Fitting a minibinder to a glyoxalase family protein

A histidine stands partway along a helix of the target, a polar ring amid leucine, methionine and alanine side chains, with a lysine close by. The target is a glyoxalase family protein from Lactobacillales, and the binder is a 68-residue miniprotein. Nothing here is measured: the structures are computed, and each reported effect rests on a prediction of the interface.

Target sequence: MLNKEVGIMLYVDDVDSERDFWQTIGCKIESETETMGYPSFNMRPTADSSALFTVYAKDFIRQVSPEVVDNQPSLLFESEELLMLHAKISAVTDKVSPIQTEPFPSFNFASPSGHYYVVKGV

Starting binder: SSRNLRVTIKVLPYDSKGDRYVAAGYIWDENGKMLDQALIEFSADDDIEEVLDELLEEVKEKVKEILQ

Each candidate carries a few swaps in the binder and is compared with the template, the best design up to that point. The starting binder, the first template, has no reliably predicted position on the target.

The Asp15→Ser/Met34→Asp/Glu41→Asp variant shows reduced predicted binding. The swaps move a negative charge from one loop position to another and shorten an acid on the third strand. Neither design docks convincingly, so contacts cannot explain the decline.

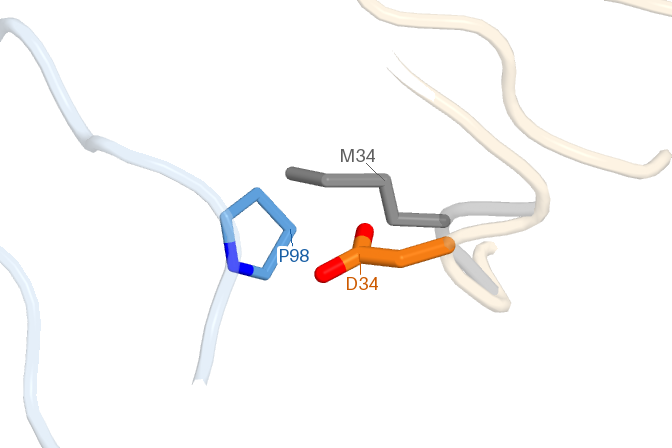
Met34→Asp near target Pro98, with the old binder overlaid on the new pose and, as in all close-ups, the old side chain gray, the new orange and target residues blue. In every panel, a dashed line is a polar contact in that particular model; the description keeps to bonds found in a majority of the models.

When Leu12→Tyr/Lys17→Leu is applied, contact with the target should strengthen greatly. A credible complex appears, in which Tyr12, on the first strand, lies against target His86 and hydrogen-bonds to it. Tyrosine offers both a flat surface and a hydroxyl, which plausibly suits a polar ring. Leu17, in a loop, makes no lasting contact, though its share of the gain cannot be separated. This candidate becomes the template.

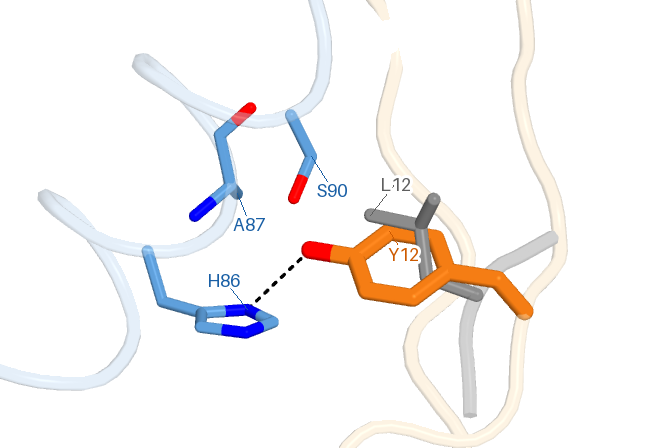
Leu12→Tyr beside target His86, Ala87 and Ser90.

It seems that Lys10→Gln/Tyr14→Glu, placed in the template, is very unfavorable to predicted binding. On the first strand, Lys10 had hydrogen-bonded to the backbone of target Ser90, while Tyr14 rested on target Leu83 and Ile99 and formed a backbone-to-backbone hydrogen bond with the latter. The candidate has no dependable pose, perhaps because a carboxylate is a poor cover for these aliphatic residues.

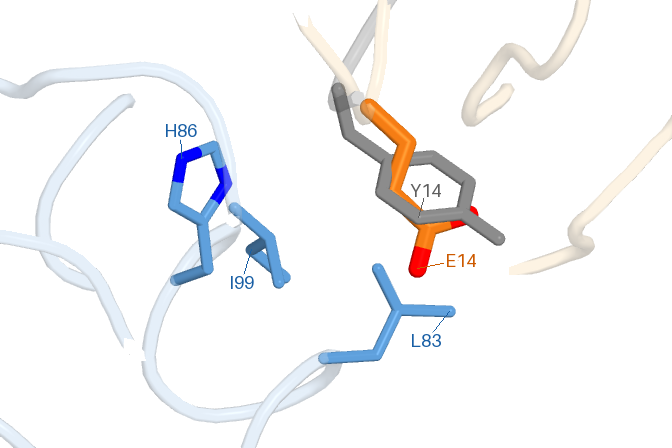
Tyr14→Glu, overlaid on the earlier design's pose, with target Leu83, His86 and Ile99.

The Arg20→Lys/Gln37→Asp/Ser43→Asp variant shows improved binding in the model. Gln37, on the third strand, had touched target Met84 and Lys88 and hydrogen-bonded to the Met84 backbone. Asp37 instead forms a salt bridge with Lys88. On the second strand, Lys20 lies against target Leu83, where arginine had no regular partner; position 43 stays out of contact.

The binder also shifts. Tyr12 leaves target His86 for Ala87, Tyr14 gains hydrogen bonds to His86 and the Leu83 backbone, and Lys10 releases Ser90. Charge pairing and the new seating may both contribute. All three swaps enter the template.

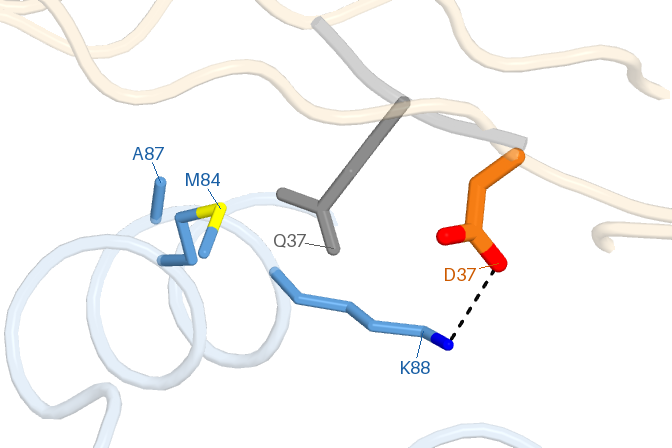
Gln37→Asp beside target Met84, Ala87 and Lys88.

With Asp37→Glu/Leu39→Ile/Glu41→Phe, the modelled association should weaken sharply. Along the third strand, Glu37 keeps the salt bridge but no longer nestles against target Lys88, Ile39 trades Lys88 for Ala87 while keeping Met84, and Phe41 meets Leu83 and Met84 as glutamate did. The binder slides, and although Lys10 and Tyr12 find new polar partners, Tyr12 loses target Ala87 and Tyr14 its bond to the Leu83 backbone. Keeping the charge pair is apparently not enough.

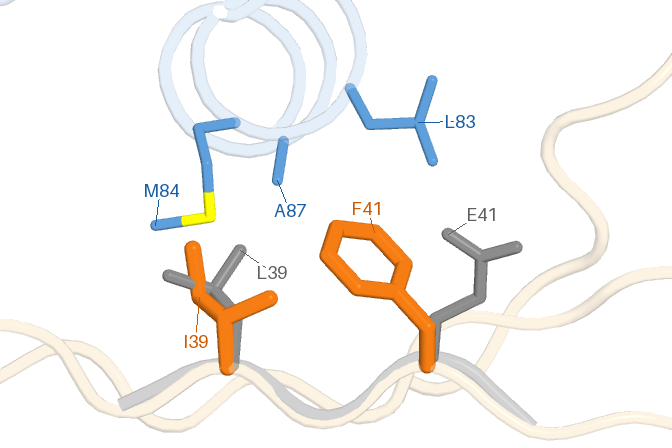
Leu39→Ile/Glu41→Phe with target Leu83, Met84 and Ala87, the old binder overlaid on the new pose.

Tyr26→Lys/Ile40→Tyr appears highly unfavorable to computed binding, and no trustworthy complex remains. Tyr26, on the second strand, had covered target Ala91 and hydrogen-bonded to the Ala87 backbone, whereas Ile40 only grazed Met84. Alanine's small side chain leaves room for a ring to approach the helix, a fit that flexible lysine probably cannot reproduce.

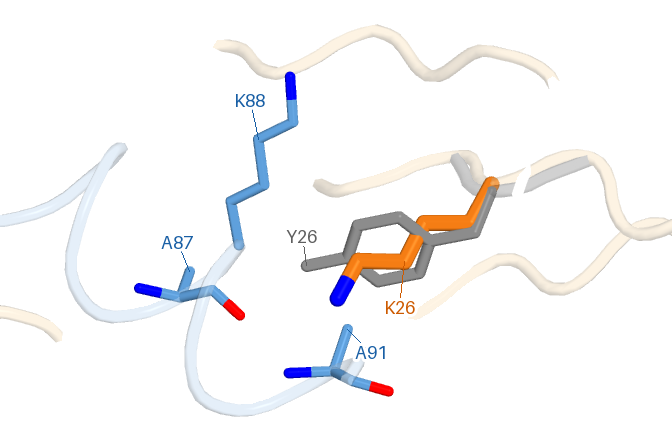
Tyr26→Lys, overlaid on the earlier design's pose, with target Ala87, Lys88 and Ala91.

The Tyr12→Trp/Val22→Met/Tyr26→Met variant shows greatly reduced predicted binding and no settled position. Both tyrosines had hydrogen-bonded to the backbone of target Ala87, and Val22, on the second strand, sat against Leu83, Met84 and Ala87. Removing the hydroxyls while lengthening the valine may cost polar anchoring and close fit together.

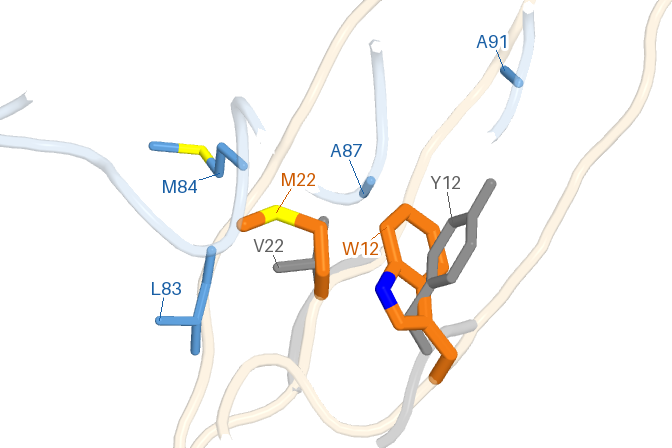
Tyr12→Trp/Val22→Met, overlaid on the earlier design's pose, with target Leu83, Met84, Ala87 and Ala91.

When Tyr26→Val/Leu39→Phe/Glu41→Ile is applied, the predicted interaction should weaken severely. Docking becomes uncertain. Valine lacks the reach and hydroxyl of Tyr26, and phenylalanine may crowd the place Leu39 held against target Met84 and Lys88. Isoleucine, though hydrophobic, brings no rescue where Glu41 met Leu83 and Met84.

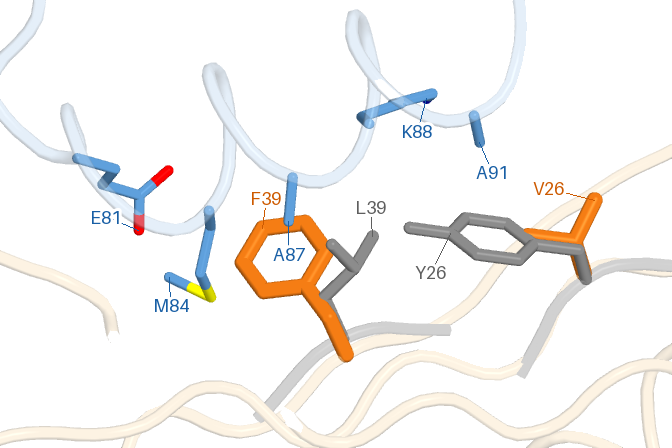
Leu39→Phe/Tyr26→Val, overlaid on the earlier design's pose, with target Met84, Ala87, Lys88 and Ala91.

Leu17→Val/Tyr26→Met seems strongly detrimental to modelled binding, again leaving no reliable arrangement. In the present template Leu17 reaches target Leu83 and Ile99, and valine may be too short to do so. Methionine, for its part, cannot replace the hydrogen bond from Tyr26 to the target backbone.

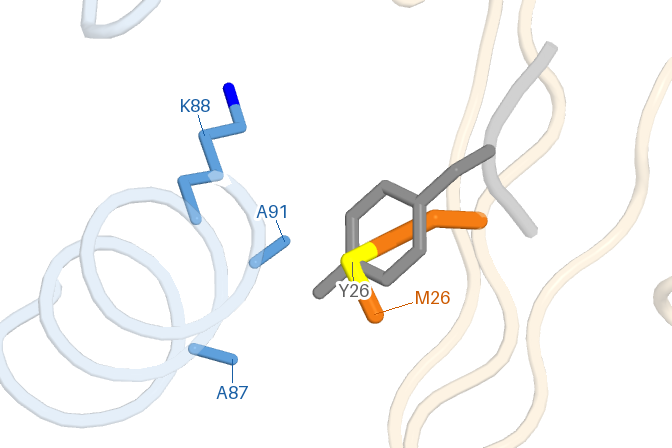
Tyr26→Met beside target Ala87, Lys88 and Ala91.

The Tyr14→His/Leu17→Lys/Glu41→His variant shows far poorer predicted binding, without a definite pose. Tyr14 had lain among target Leu83, His86 and Ile99, hydrogen-bonding to His86 and to the backbone of Leu83 and Ala87. Histidine is probably too short to fill that role. Lys17 brings charge to the same nonpolar patch, and His41 alters another neighbor of Leu83.

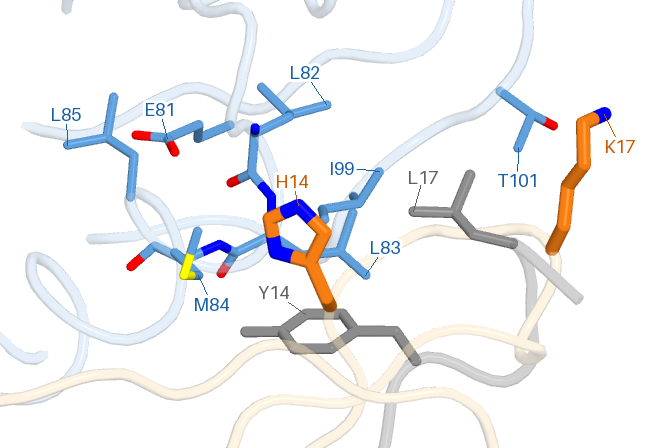
Tyr14→His/Leu17→Lys, overlaid on the earlier design's pose, with target Leu83, Met84, Ile99 and Thr101.

Under Tyr14→Arg/Ile40→Pro/Glu41→Gln, the hold on the target should loosen drastically. The model cannot place this binder with confidence. Arginine can donate hydrogen bonds but sets a charge where the tyrosine ring met target Leu83 and Ile99. Proline, which lacks a backbone NH, may also distort the third strand beside the now neutral position 41.

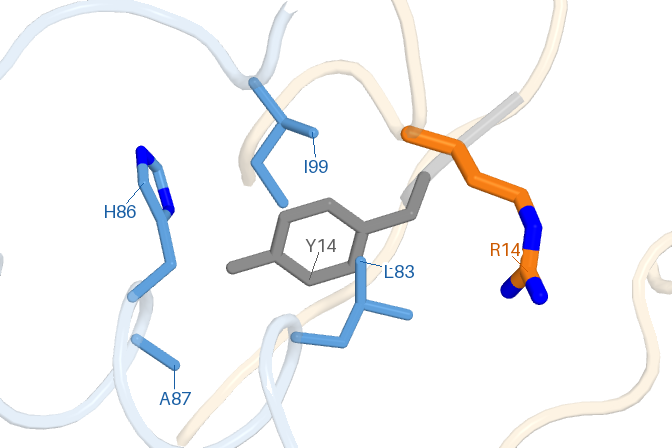
Tyr14→Arg beside target Leu83, His86, Ala87 and Ile99.

It seems that Val22→Tyr/Met34→Glu/Leu39→Arg is very costly to predicted binding. No convincing complex forms. Tyrosine is likely too bulky for the valine's seat on the helix, arginine would bring like charge toward target Lys88, and glutamate replaces a loop methionine that leaned on target Thr24.

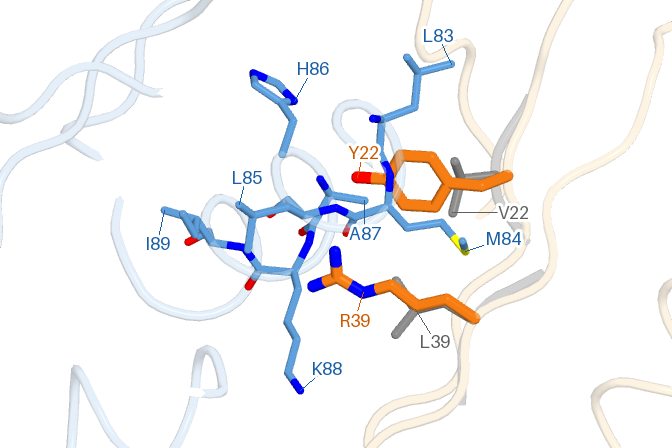
Leu39→Arg/Val22→Tyr, overlaid on the earlier design's pose, with target Leu83, Met84, Ala87 and Lys88.

The Ser16→Ala/Val22→His/Glu41→Met variant shows much weaker computed binding. Loop position 16 remains marginal, while His22 and Met41 keep only target Leu83 among their former partners. As the binder shifts, Tyr12 returns from target Ala87 to His86, Lys10 regains Ser90, and Tyr14 loses its bond to the Leu83 backbone. As with methionine and tyrosine, a larger residue at 22 may prevent close approach.

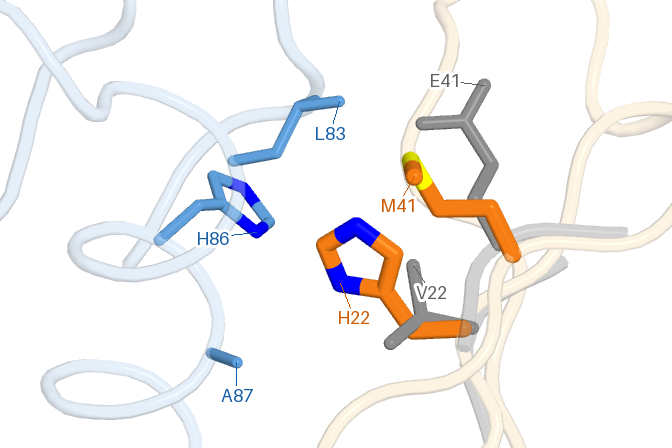
Val22→His/Glu41→Met with target Leu83, His86 and Ala87, the old binder overlaid on the new pose.

When Tyr14→Arg/Leu39→Arg/Glu41→Gln is applied, binding is expected to fall steeply. The binder adopts a different pose altogether. Arg14 hydrogen-bonds to target Thr24 and the Asp20 backbone, Arg39 forms salt bridges with target Asp20 and Glu32 while close to the like-charged Arg19, and Gln41 has no regular partner. These polar contacts apparently do not repay the loss of the Leu83 and Met84 surface.

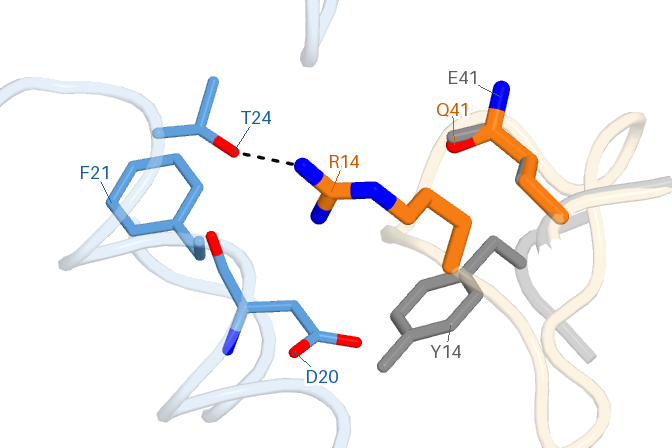
Tyr14→Arg/Glu41→Gln with target Asp20, Phe21 and Thr24, the old binder overlaid on the new pose.

Ser16→Asn/Ala44→Asp/Ile48→Val appears roughly inconsequential for predicted binding. Serine had only brushed target Ile99 and Thr101, and Asn16 now hydrogen-bonds to the Ile99 backbone. Positions 44, in a loop, and 48, in the helix, stay out of contact. A bond at the rim may gain little over bonding to water, and the template is retained.

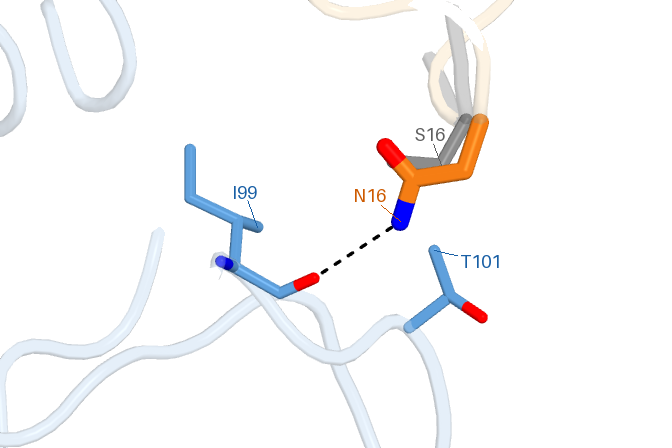
Ser16→Asn beside target Ile99 and Thr101.

The Tyr14→Leu/Leu17→Arg variant shows a large loss of predicted binding and no assured placement. Leucine preserves the nonpolar character of position 14 but cannot make the hydroxyl's hydrogen bonds, while Arg17 puts charge beside target Leu83 and Ile99. Either change could be responsible.

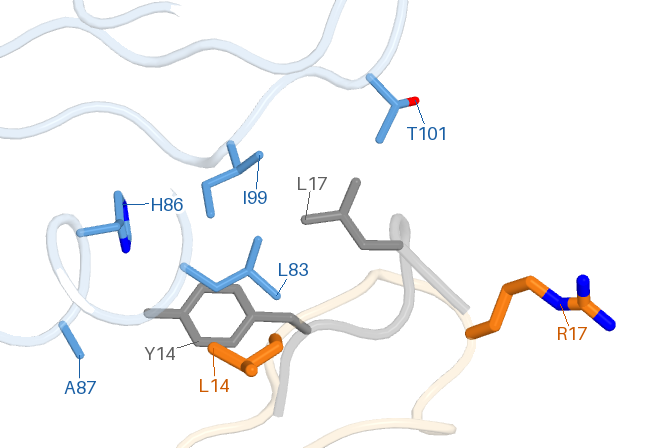
Tyr14→Leu/Leu17→Arg beside target Leu83, His86, Ala87, Ile99 and Thr101.

With Lys20→Gln/Ile40→Val/Glu41→Leu, the modelled complex should weaken considerably. All three positions lose their footing on target Leu83 or Met84. The binder shifts, Lys10 engages target Ser90 and Asp94, Tyr12 moves from Ala87 to His86, and Tyr14 gives up the Leu83 backbone. Why leucine fails to hold a nonpolar surface that glutamate held is not evident from the contacts.

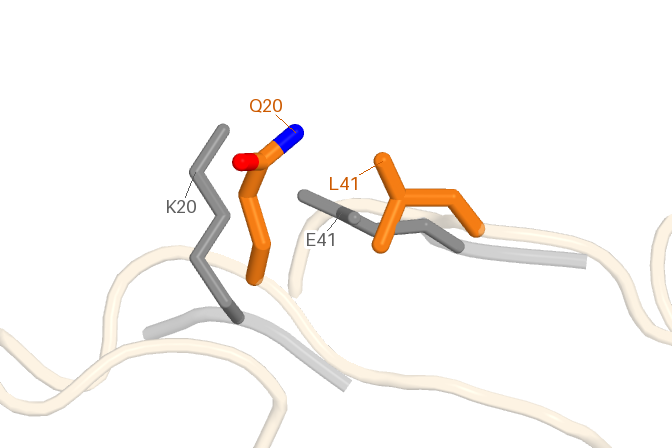
Glu41→Leu/Lys20→Gln, the old binder overlaid on the new pose, with no target residue near enough to draw.

It seems that Asp15→Glu/Ser16→Asn/Leu35→Val is favorable to predicted binding. Neither loop position 15 nor third-strand position 35 has a lasting target contact before or after, and Asn16 merely skims target Ile99, without the hydrogen bond seen earlier. The contacts do not account for the gain. This candidate becomes the template.

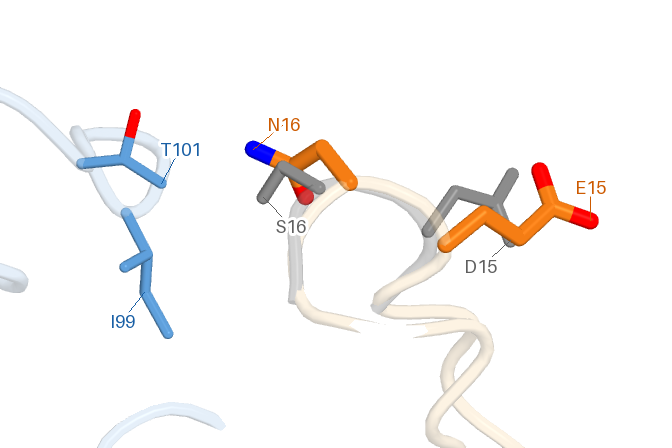
Ser16→Asn/Asp15→Glu near target Ile99 and Thr101.

The Asp37→Ser/Glu41→Asn variant shows sharply reduced binding in the model. Ser37 hardly reaches target Lys88 and cannot form the salt bridge, and the shorter Asn41 keeps Met84 but loses Leu83. Tyr12 also loses target Ala87, and Tyr14 its hydrogen bond to His86. New contacts, including binder Glu15 with target Pro98 and binder Lys33 with target Gln23, apparently fail to compensate.

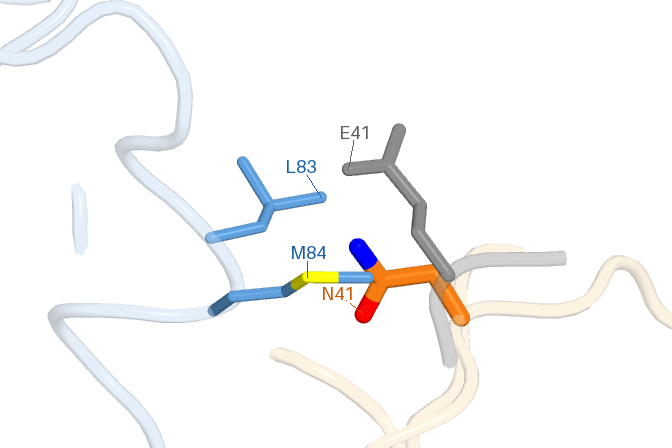
Glu41→Asn beside target Leu83 and Met84.

The best design overall thus carries Leu12→Tyr/Lys17→Leu, Arg20→Lys/Gln37→Asp/Ser43→Asp and Asp15→Glu/Ser16→Asn/Leu35→Val. Its interface is confidently modelled, and it is predicted to bind far better than the starting design.

Final binder: SSRNLRVTIKVYPYENLGDKYVAAGYIWDENGKMVDDALIEFDADDDIEEVLDELLEEVKEKVKEILQ

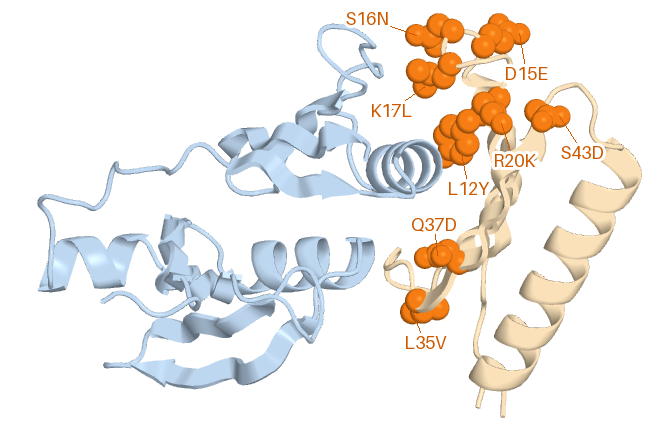
The whole final complex, target pale blue and binder pale orange, with side chains that differ from the start as orange spheres.

The predictions favor a sheet laid across the target helix from Leu83 to Val92, with binder tyrosines at 12, 14 and 26 pairing ring contact with hydrogen bonds to the target backbone. Tyr14 also engages target His86 and, with Leu17, covers Leu83 and Ile99. Compact nonpolar residues suit the middle, with binder Val22 over target Leu83, Met84 and Ala87, and binder Leu39 against Met84 and Lys88. Binder Trp28, never varied, covers target Ala91 and Val92.

At the margins, the models favor a short acid at binder position 37 for target Lys88, and the long stems of binder Lys20 and Glu41 against Leu83. Binder Lys33 pairs with target Asp20, and Met34 rests on Thr24. The changes to avoid are replacing the tyrosines, enlarging position 22, putting positive charge at 17 or 39, and exchanging Glu41, even for a hydrophobic residue. Because swaps always came in groups, these preferences are inferred from recurring patterns, and none is established for a single position alone.